Target, a DUF4031 domain-containing protein: MAVLIDPPSWPGPGGLLWSHLVSDGCYEELHEFARRLGVPERAFDRDHYDVPETVYGRAVLLGAEPVSSRELVRRLRAAGLRRPKFRSPAGQPPRFPAGRPPRSSGG

Starting nanobody (VHH): QVQLQESGGGLVQAGGSLRLSCAASGNIVSNLVVGWYRQAPGKEREFVAGIWEDVTNYADSVKGRFTISRDNAKNTVYLQMNSLKPEDTAVYYCAAVYPDSTNIYWGQGTQVTVSS

Structure prediction before any mutation:
């Protein structure tokens, strides 16, 4: 089981490039690793953490495996941990209702 | 501009111990994230252990046998390797990064050979 990180390539908040941090084992492993990084649990989004490039080097040196984004998604799917926003389960009719209201973030 | 020098590698029998040292210059080790990696012949380089402030992490294959530590007075990070096995045979690399950077500095490596 491993925690995986892709290169910081997504433009995001703070004018920084961002990476995805995932586990190919279980979410508990991912949450523990994020805690070791000092990344708050509120940064978790369904199946990954979004981490800025300023976290990338310490993530790698604390044990995250650098992989391409394609490989990251492949391993996440192979572990059965992928949670896309709008995918229906295989072999079942779509379950999601018409559009979700926009999230009120409280902020 | 961090420079790293590993030492302490060598030949040891299975069940033995070694302590690797990673001496840093150009910055204070307590300001860095420091890790150990290893690469066996024909294999990809793999994570062994890392330390940042008071946080440590270990590869599953070395937990309970290896301990990473830091000596700020000597500006050095150590890897204490106990209960060594032949599968621990590899070149061990020290690496460091500033906590807010993507640029990793690598040492030259030190050979560890564990005979059965």
């Amino acid at each position: 089981m491993a925690v995986l990180i892709d290169p910081p390539s997504w433009p995001g908040p703070g004018g920084l490039l961002w990476s995805h941090l995932v586990s190919d084992g279980c979410y508990e492993e991912l949450h523990e690793f994020a805690r070791r990084l000092g990344v708050p649990e509120r940064a978790f989004d369904r199946d990954h953490y979004d981490v800025p490039e300023t976290v990338y080097g310490r993530a790698v040196l604390l044990g995250a495996e650098p992989v391409s984004s394609r490989e990251l998604v492949r391993r996440l799917r192979a572990a059965g941990l992928r949670r896309p926003k709008f995918r229906s389960p295989a072999g079942q009719p779509p379950r999601f209702p018409a559009g979700r209201p926009p999230r009120s973030s409280g902020g | 501009q961090v420079q790293l020098q590993e030492s302490g590698g060598g030949l040891v029998q299975a069940g033995g111990s070694l302590r690797l040292s990673c001496a840093a210059s150009g910055n204070i080790v307590s300001n860095l994230v420091v890790g150990w990696y290893r690469q066996a012949p024909g294999k990809e380089r793999e994570f062994v252990a890392g330390i940042w402030e008071d946080v440590t992490n270990y590869a599953d294959s070395v937990k309970g046998r290896f301990t990473i530590s830091r000596d700020n007075a000597k500006n050095t990070v150590y890897l204490q390797m106990n209960s060594l096995k032949p599968e621990d045979t590899a070149v061990y690399y020290c690496a460091a990064v500033y906590p807010d950077s993507t640029n990793i500095y690598w040492g030259q490596g030190t050979q560890v050979t564990v005979s059965s």

The site centred on the target's helical stretch from E53 to L62, with the following loop on one side and R36 of another helix nearby. Binder V33, W52, V97 and I104 gathered around the hydrophobic target residues V60, L61 and L62, helped by framework residues Y37 and F47. Numbering is sequential along each chain and follows no antibody scheme. All structures and effects here came from comparing computed models of the interface, and none was measured.

The first mutant, T102→S in CDR3, greatly improved predicted binding. The threonine had rested against target E53 and Y56, and the serine kept only the Y56 contact. Serine retains the hydroxyl and drops a methyl group, but the contacts did not explain so large a gain. The substitution was carried forward.

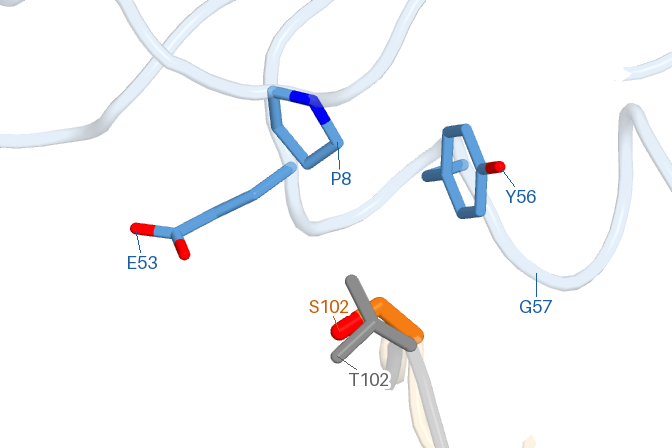
Binder T102→S near target P8, E53, Y56 and G57, with the old side chain in gray, the new one in orange and target residues in blue. Only one of the repeated predictions is pictured each time, with dashes for its possible hydrogen bonds; the text goes by what most predictions agree on, which may be fewer bonds.

G50→M in CDR2 made the modelled interaction much weaker than in the best design so far. The glycine had only grazed target L61 and L62, and with methionine the nanobody could not be placed reliably. There was probably no room for a long side chain so close to those leucines, and glycine stayed.

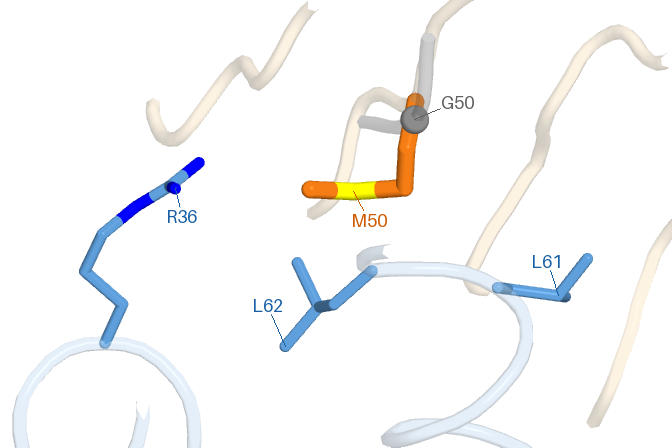
Binder G50→M with target R36, L61 and L62.

With N57→F, also in CDR2, predicted affinity was far lower. The asparagine had lain against target R36 and hydrogen-bonded both to it and to the backbone of target L62. Phenylalanine touched both residues and reached target F33, but its ring could make neither bond. The added nonpolar contact was apparently a poor trade, so asparagine was retained.

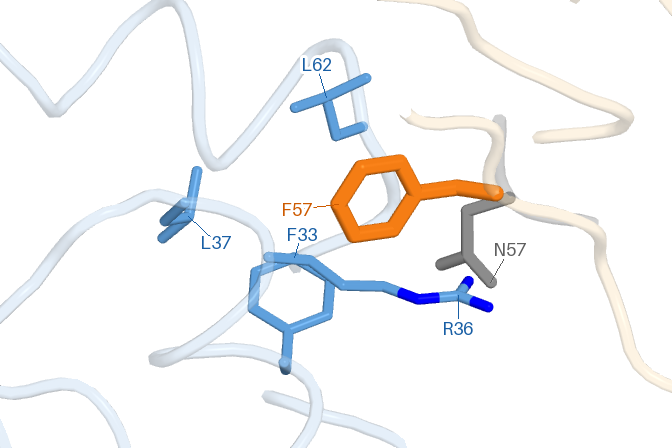
Binder N57→F with target F33, R36, L37 and L62.

The next mutant paired substitutions in CDR2 and CDR3, D54→T/V97→A, and predicted binding improved. Binder position 54 had no lasting contact with the target before or after. The valine at 97 had touched target G57 and L61, whereas alanine reached only G57, and binder A95 also lost its contact with L61. Less crowding against the helix or the removal of a negative charge could have helped, but the two effects were not separated. Both substitutions joined T102→S in the best design so far.

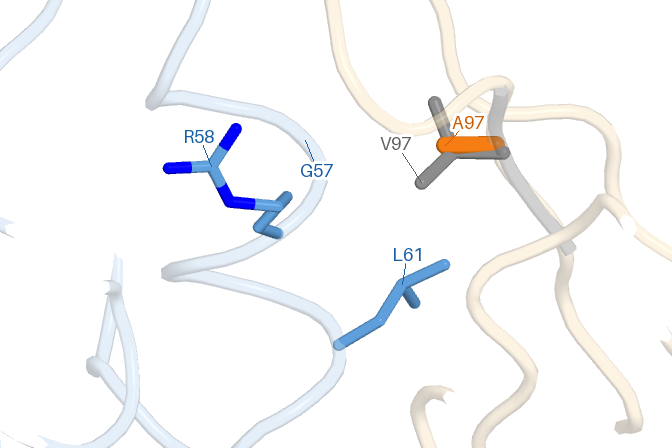
Binder V97→A with target G57, R58 and L61.

A96→E/S101→G, both in CDR3, sharply reduced predicted binding. Binder A96 had been at the fringe of target L61, while binder S101 had shared a main-chain hydrogen bond with target G57. The mutant gave no dependable binding orientation and was dropped. Glutamate may have been unwelcome near a hydrophobic patch, or glycine may have loosened the loop that presented the bond.

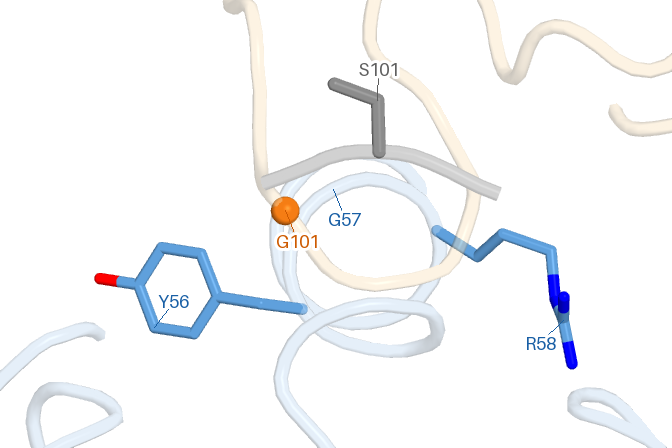
Binder S101→G, laid onto the earlier design's pose, with target Y56, G57 and R58.

S101→Y on its own lowered predicted affinity. The backbone hydrogen bond to target G57 survived, and another appeared to the backbone of target T54, so the contacts did not account for the loss. Accommodating a bulky ring may have carried a cost elsewhere in the loop. Serine was kept.

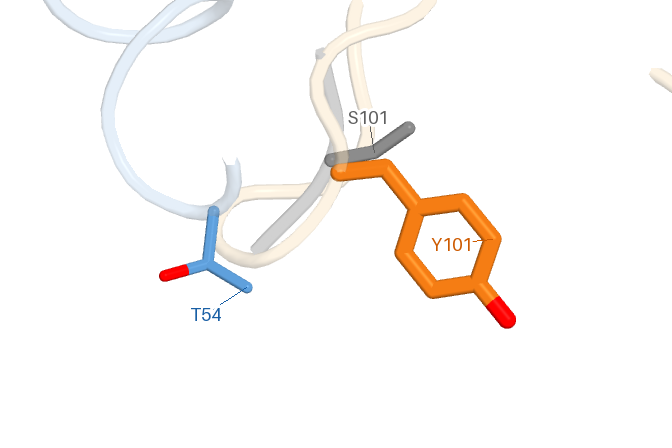
Binder S101→Y with target T54.

After I51→L in CDR2, predicted binding was essentially unchanged. Either residue only brushed target L62, which was consistent with a conservative swap at a position contributing little direct contact. The best design so far kept its isoleucine.

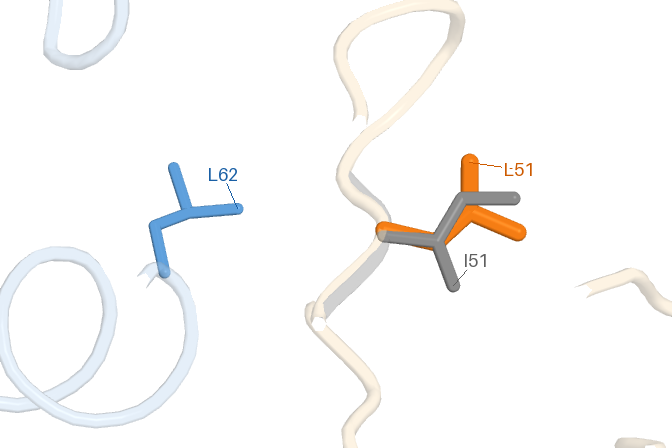
Binder I51→L with target L62.

For the CDR3 mutant S101→R/S102→D, the modelled interaction got much weaker. Arginine preserved the backbone bond to target G57, and aspartate still leaned on target Y56, but it also brought a negative charge close to target E53. Repulsion between the two acids was a plausible cause, although the larger residue at binder position 101 could have contributed. Neither substitution was adopted.

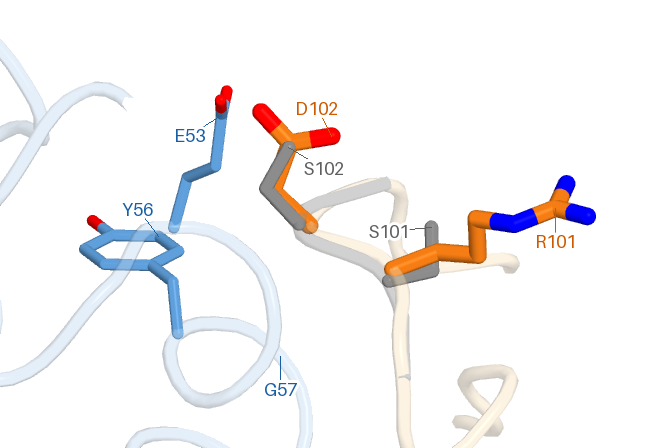
Binder S101→R/S102→D with target E53, Y56 and G57.

P99→W in CDR3 reduced predicted binding. Like the proline, tryptophan contacted target R58 and hydrogen-bonded to it through the binder backbone, and it also reached target L37. Meanwhile, binder W52 lost its contacts with those same two residues, and binder Y37 gained a bond to the backbone of target A64. The new ring seemed mostly to displace an existing one, perhaps while sacrificing the loop rigidity that proline provides. Proline stayed.

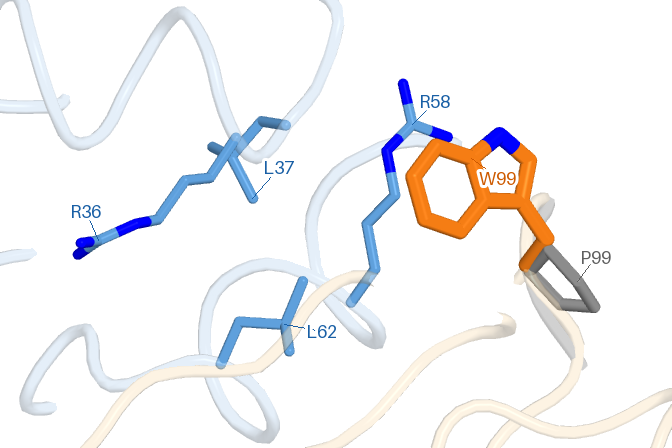
Binder P99→W with target R36, L37, R58 and L62.

W52→D in CDR2 gave higher predicted affinity. The tryptophan had spread over target L37, R58 and L62, and aspartate exchanged that coverage for a salt bridge with R58. Binder P99 lost its backbone bond to that arginine, but the framework engaged the target's loop: binder Y37 bonded to the backbone of target A64 and touched P66, and the backbone of binder F47 bonded to target E65. The charge pairing, the added loop contacts or both probably accounted for the gain. This became the best design so far.

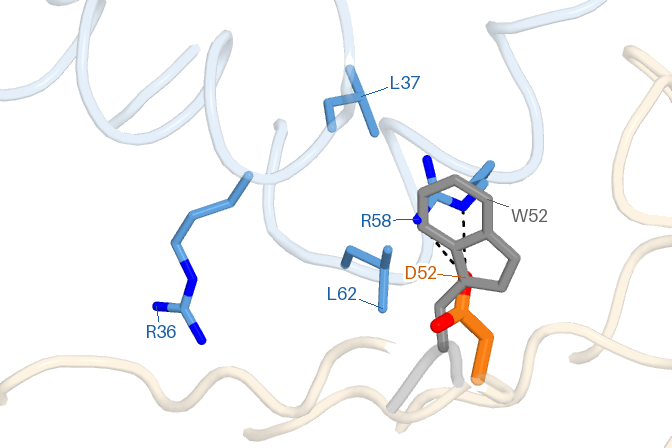
Binder W52→D with target R36, L37, R58 and L62.

Combining CDR1 and CDR2 substitutions in G35→Q/T54→G left the modelled interaction far weaker. Binder G35 had made only marginal contact with target L61, as had binder T54 with target R58, and no trustworthy complex emerged for the mutant. Glutamine may have crowded the leucine, though extra flexibility in CDR2 could not be excluded. The pair was discarded.

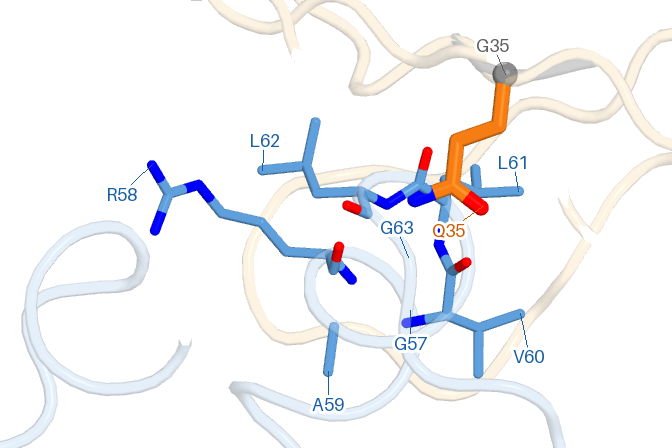
Binder G35→Q, laid onto the earlier design's pose, with target residues G57 through G63.

With I104→W in CDR3, predicted binding was greatly reduced. The isoleucine had fitted against target G57 and V60, while the tryptophan mutant had no well-defined position on the target. A glycine in a helix lets a partner approach closely, and the much larger indole likely prevented that approach. Isoleucine remained.

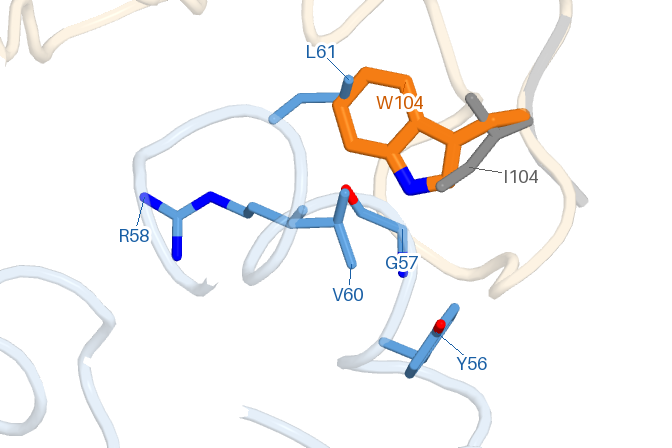
Binder I104→W, laid onto the earlier design's pose, with target Y56, G57, R58, V60 and L61.

A96→H/D100→E, again in CDR3, left predicted affinity about where it was. Binder positions 96 and 100 kept their faint contacts with target L61 and T54, respectively. Elsewhere, binder I104 picked up target Y56, and binder N57 lost its packing against target R36. These small shifts may have offset each other, and the pair was not carried forward.

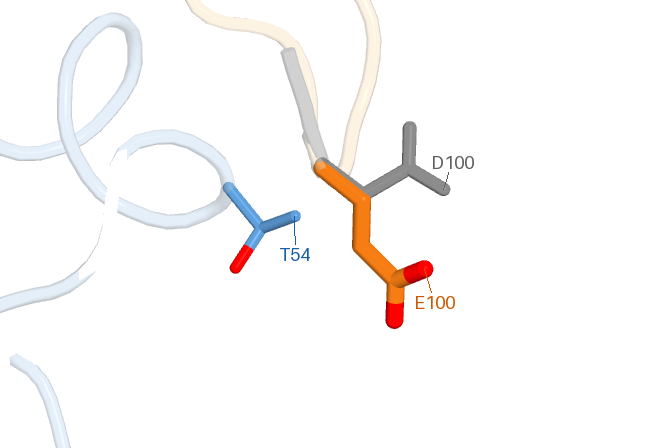
Binder D100→E with target T54.

I28→N/S102→T, in CDR1 and CDR3, made no appreciable difference to predicted binding. Binder position 28 had no consistent target contact with either residue. Serine 102 by now touched both target E53 and Y56, and threonine kept Y56 while hydrogen-bonding to the backbone of E53. Restoring threonine thus did not undo the first mutant's gain, suggesting that the preference depended on the surrounding substitutions, possibly including I28→N. The best design so far stayed as it was.

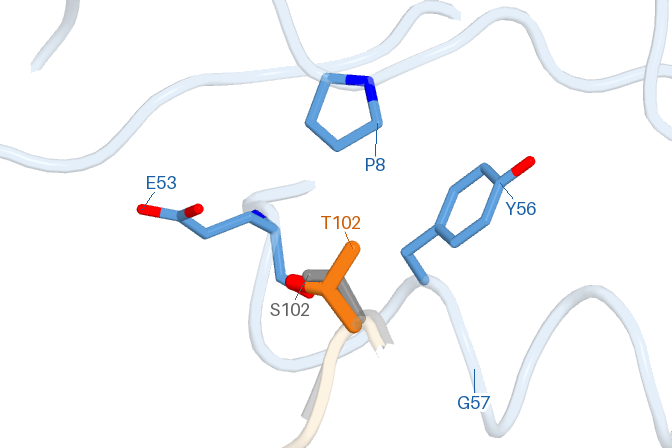
Binder S102→T with target P8, E53, Y56 and G57.

G50→E in CDR2 brought much lower predicted affinity. Where glycine had sat lightly beside target L61 and L62, glutamate left the nanobody without a reliable placement, just as methionine had. Since a nonpolar and a charged side chain fared alike, lack of space was the simplest reading. Glycine was again retained.

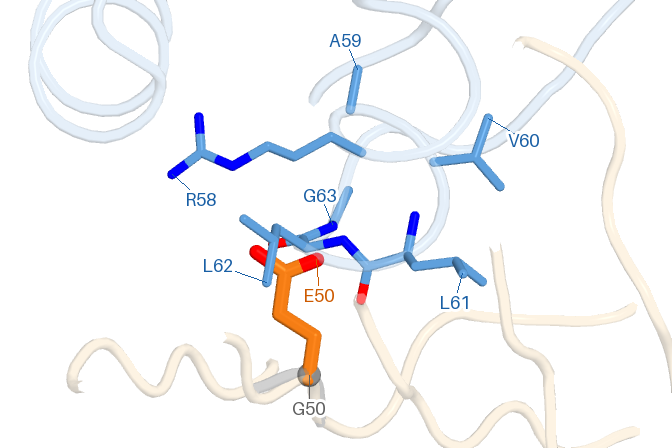
Binder G50→E, laid onto the earlier design's pose, with target residues R58 through G63.

G35→S in CDR1 made the modelled interaction much weaker. Serine pressed against target L61, which glycine had only skimmed, and binder A97 and I104 also gained contact with that leucine. However, binder Y37 lost target P66, binder F47 lost its backbone bond to target E65, and binder N57 lost its packing against target R36. Even a small side chain here seemed to shift the nanobody toward L61 at the expense of the surrounding contacts, and it was not kept.

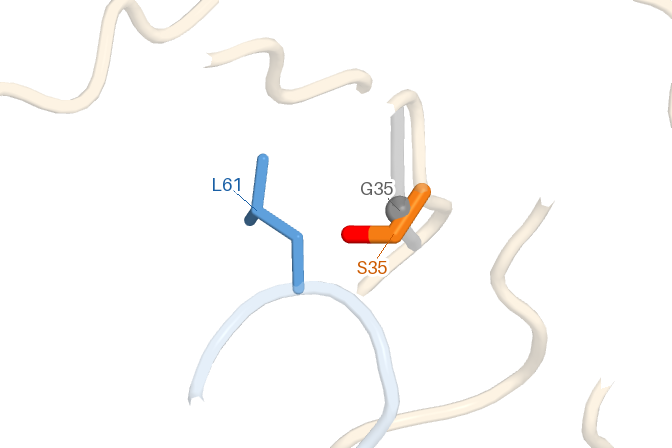
Binder G35→S with target L61.

The best design overall carried W52→D/D54→T/V97→A/T102→S, with a confidently modelled interface and predicted binding greatly improved over the start.

Final sequence: QVQLQESGGGLVQAGGSLRLSCAASGNIVSNLVVGWYRQAPGKEREFVAGIDETVTNYADSVKGRFTISRDNAKNTVYLQMNSLKPEDTAVYYCAAAYPDSSNIYWGQGTQVTVSS

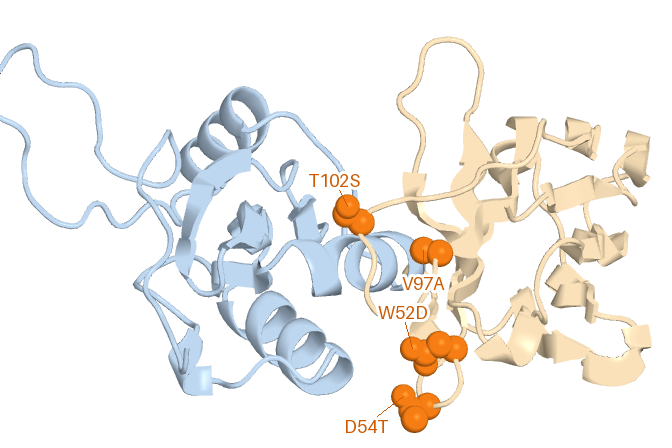
The whole final complex, with the target in pale blue, the binder in pale orange and the side chains that differ from the start as orange spheres.

Taken together, the predictions favored a binder that fitted closely around the target's V60, L61 and L62 and added specific polar contacts around them. Binder V33, F47, V55 and I104 supplied the hydrophobic surface, with Y37 and F47 extending onto the target's loop. In CDR2, they favored an aspartate at 52 to pair with target R58 and an asparagine at 57 to bond with target R36 and the L62 backbone. In CDR3, they favored proline at 99, serine at 101 with its backbone bonded to target G57, and a small hydroxyl-bearing residue at 102. Binder A97 and T54 were supported only as a pair.

The clearest things to avoid, by the same predictions, were side chains at binder glycines 35 and 50 and aromatic replacements at binder positions 57, 99, 101 and 104. An acid at binder 102, beside target E53, was also suspect, though it was never tried alone. Several mutants added contacts and still had lower predicted affinity, so this site appeared to reward close fit and matched polar partners more than extra bulk.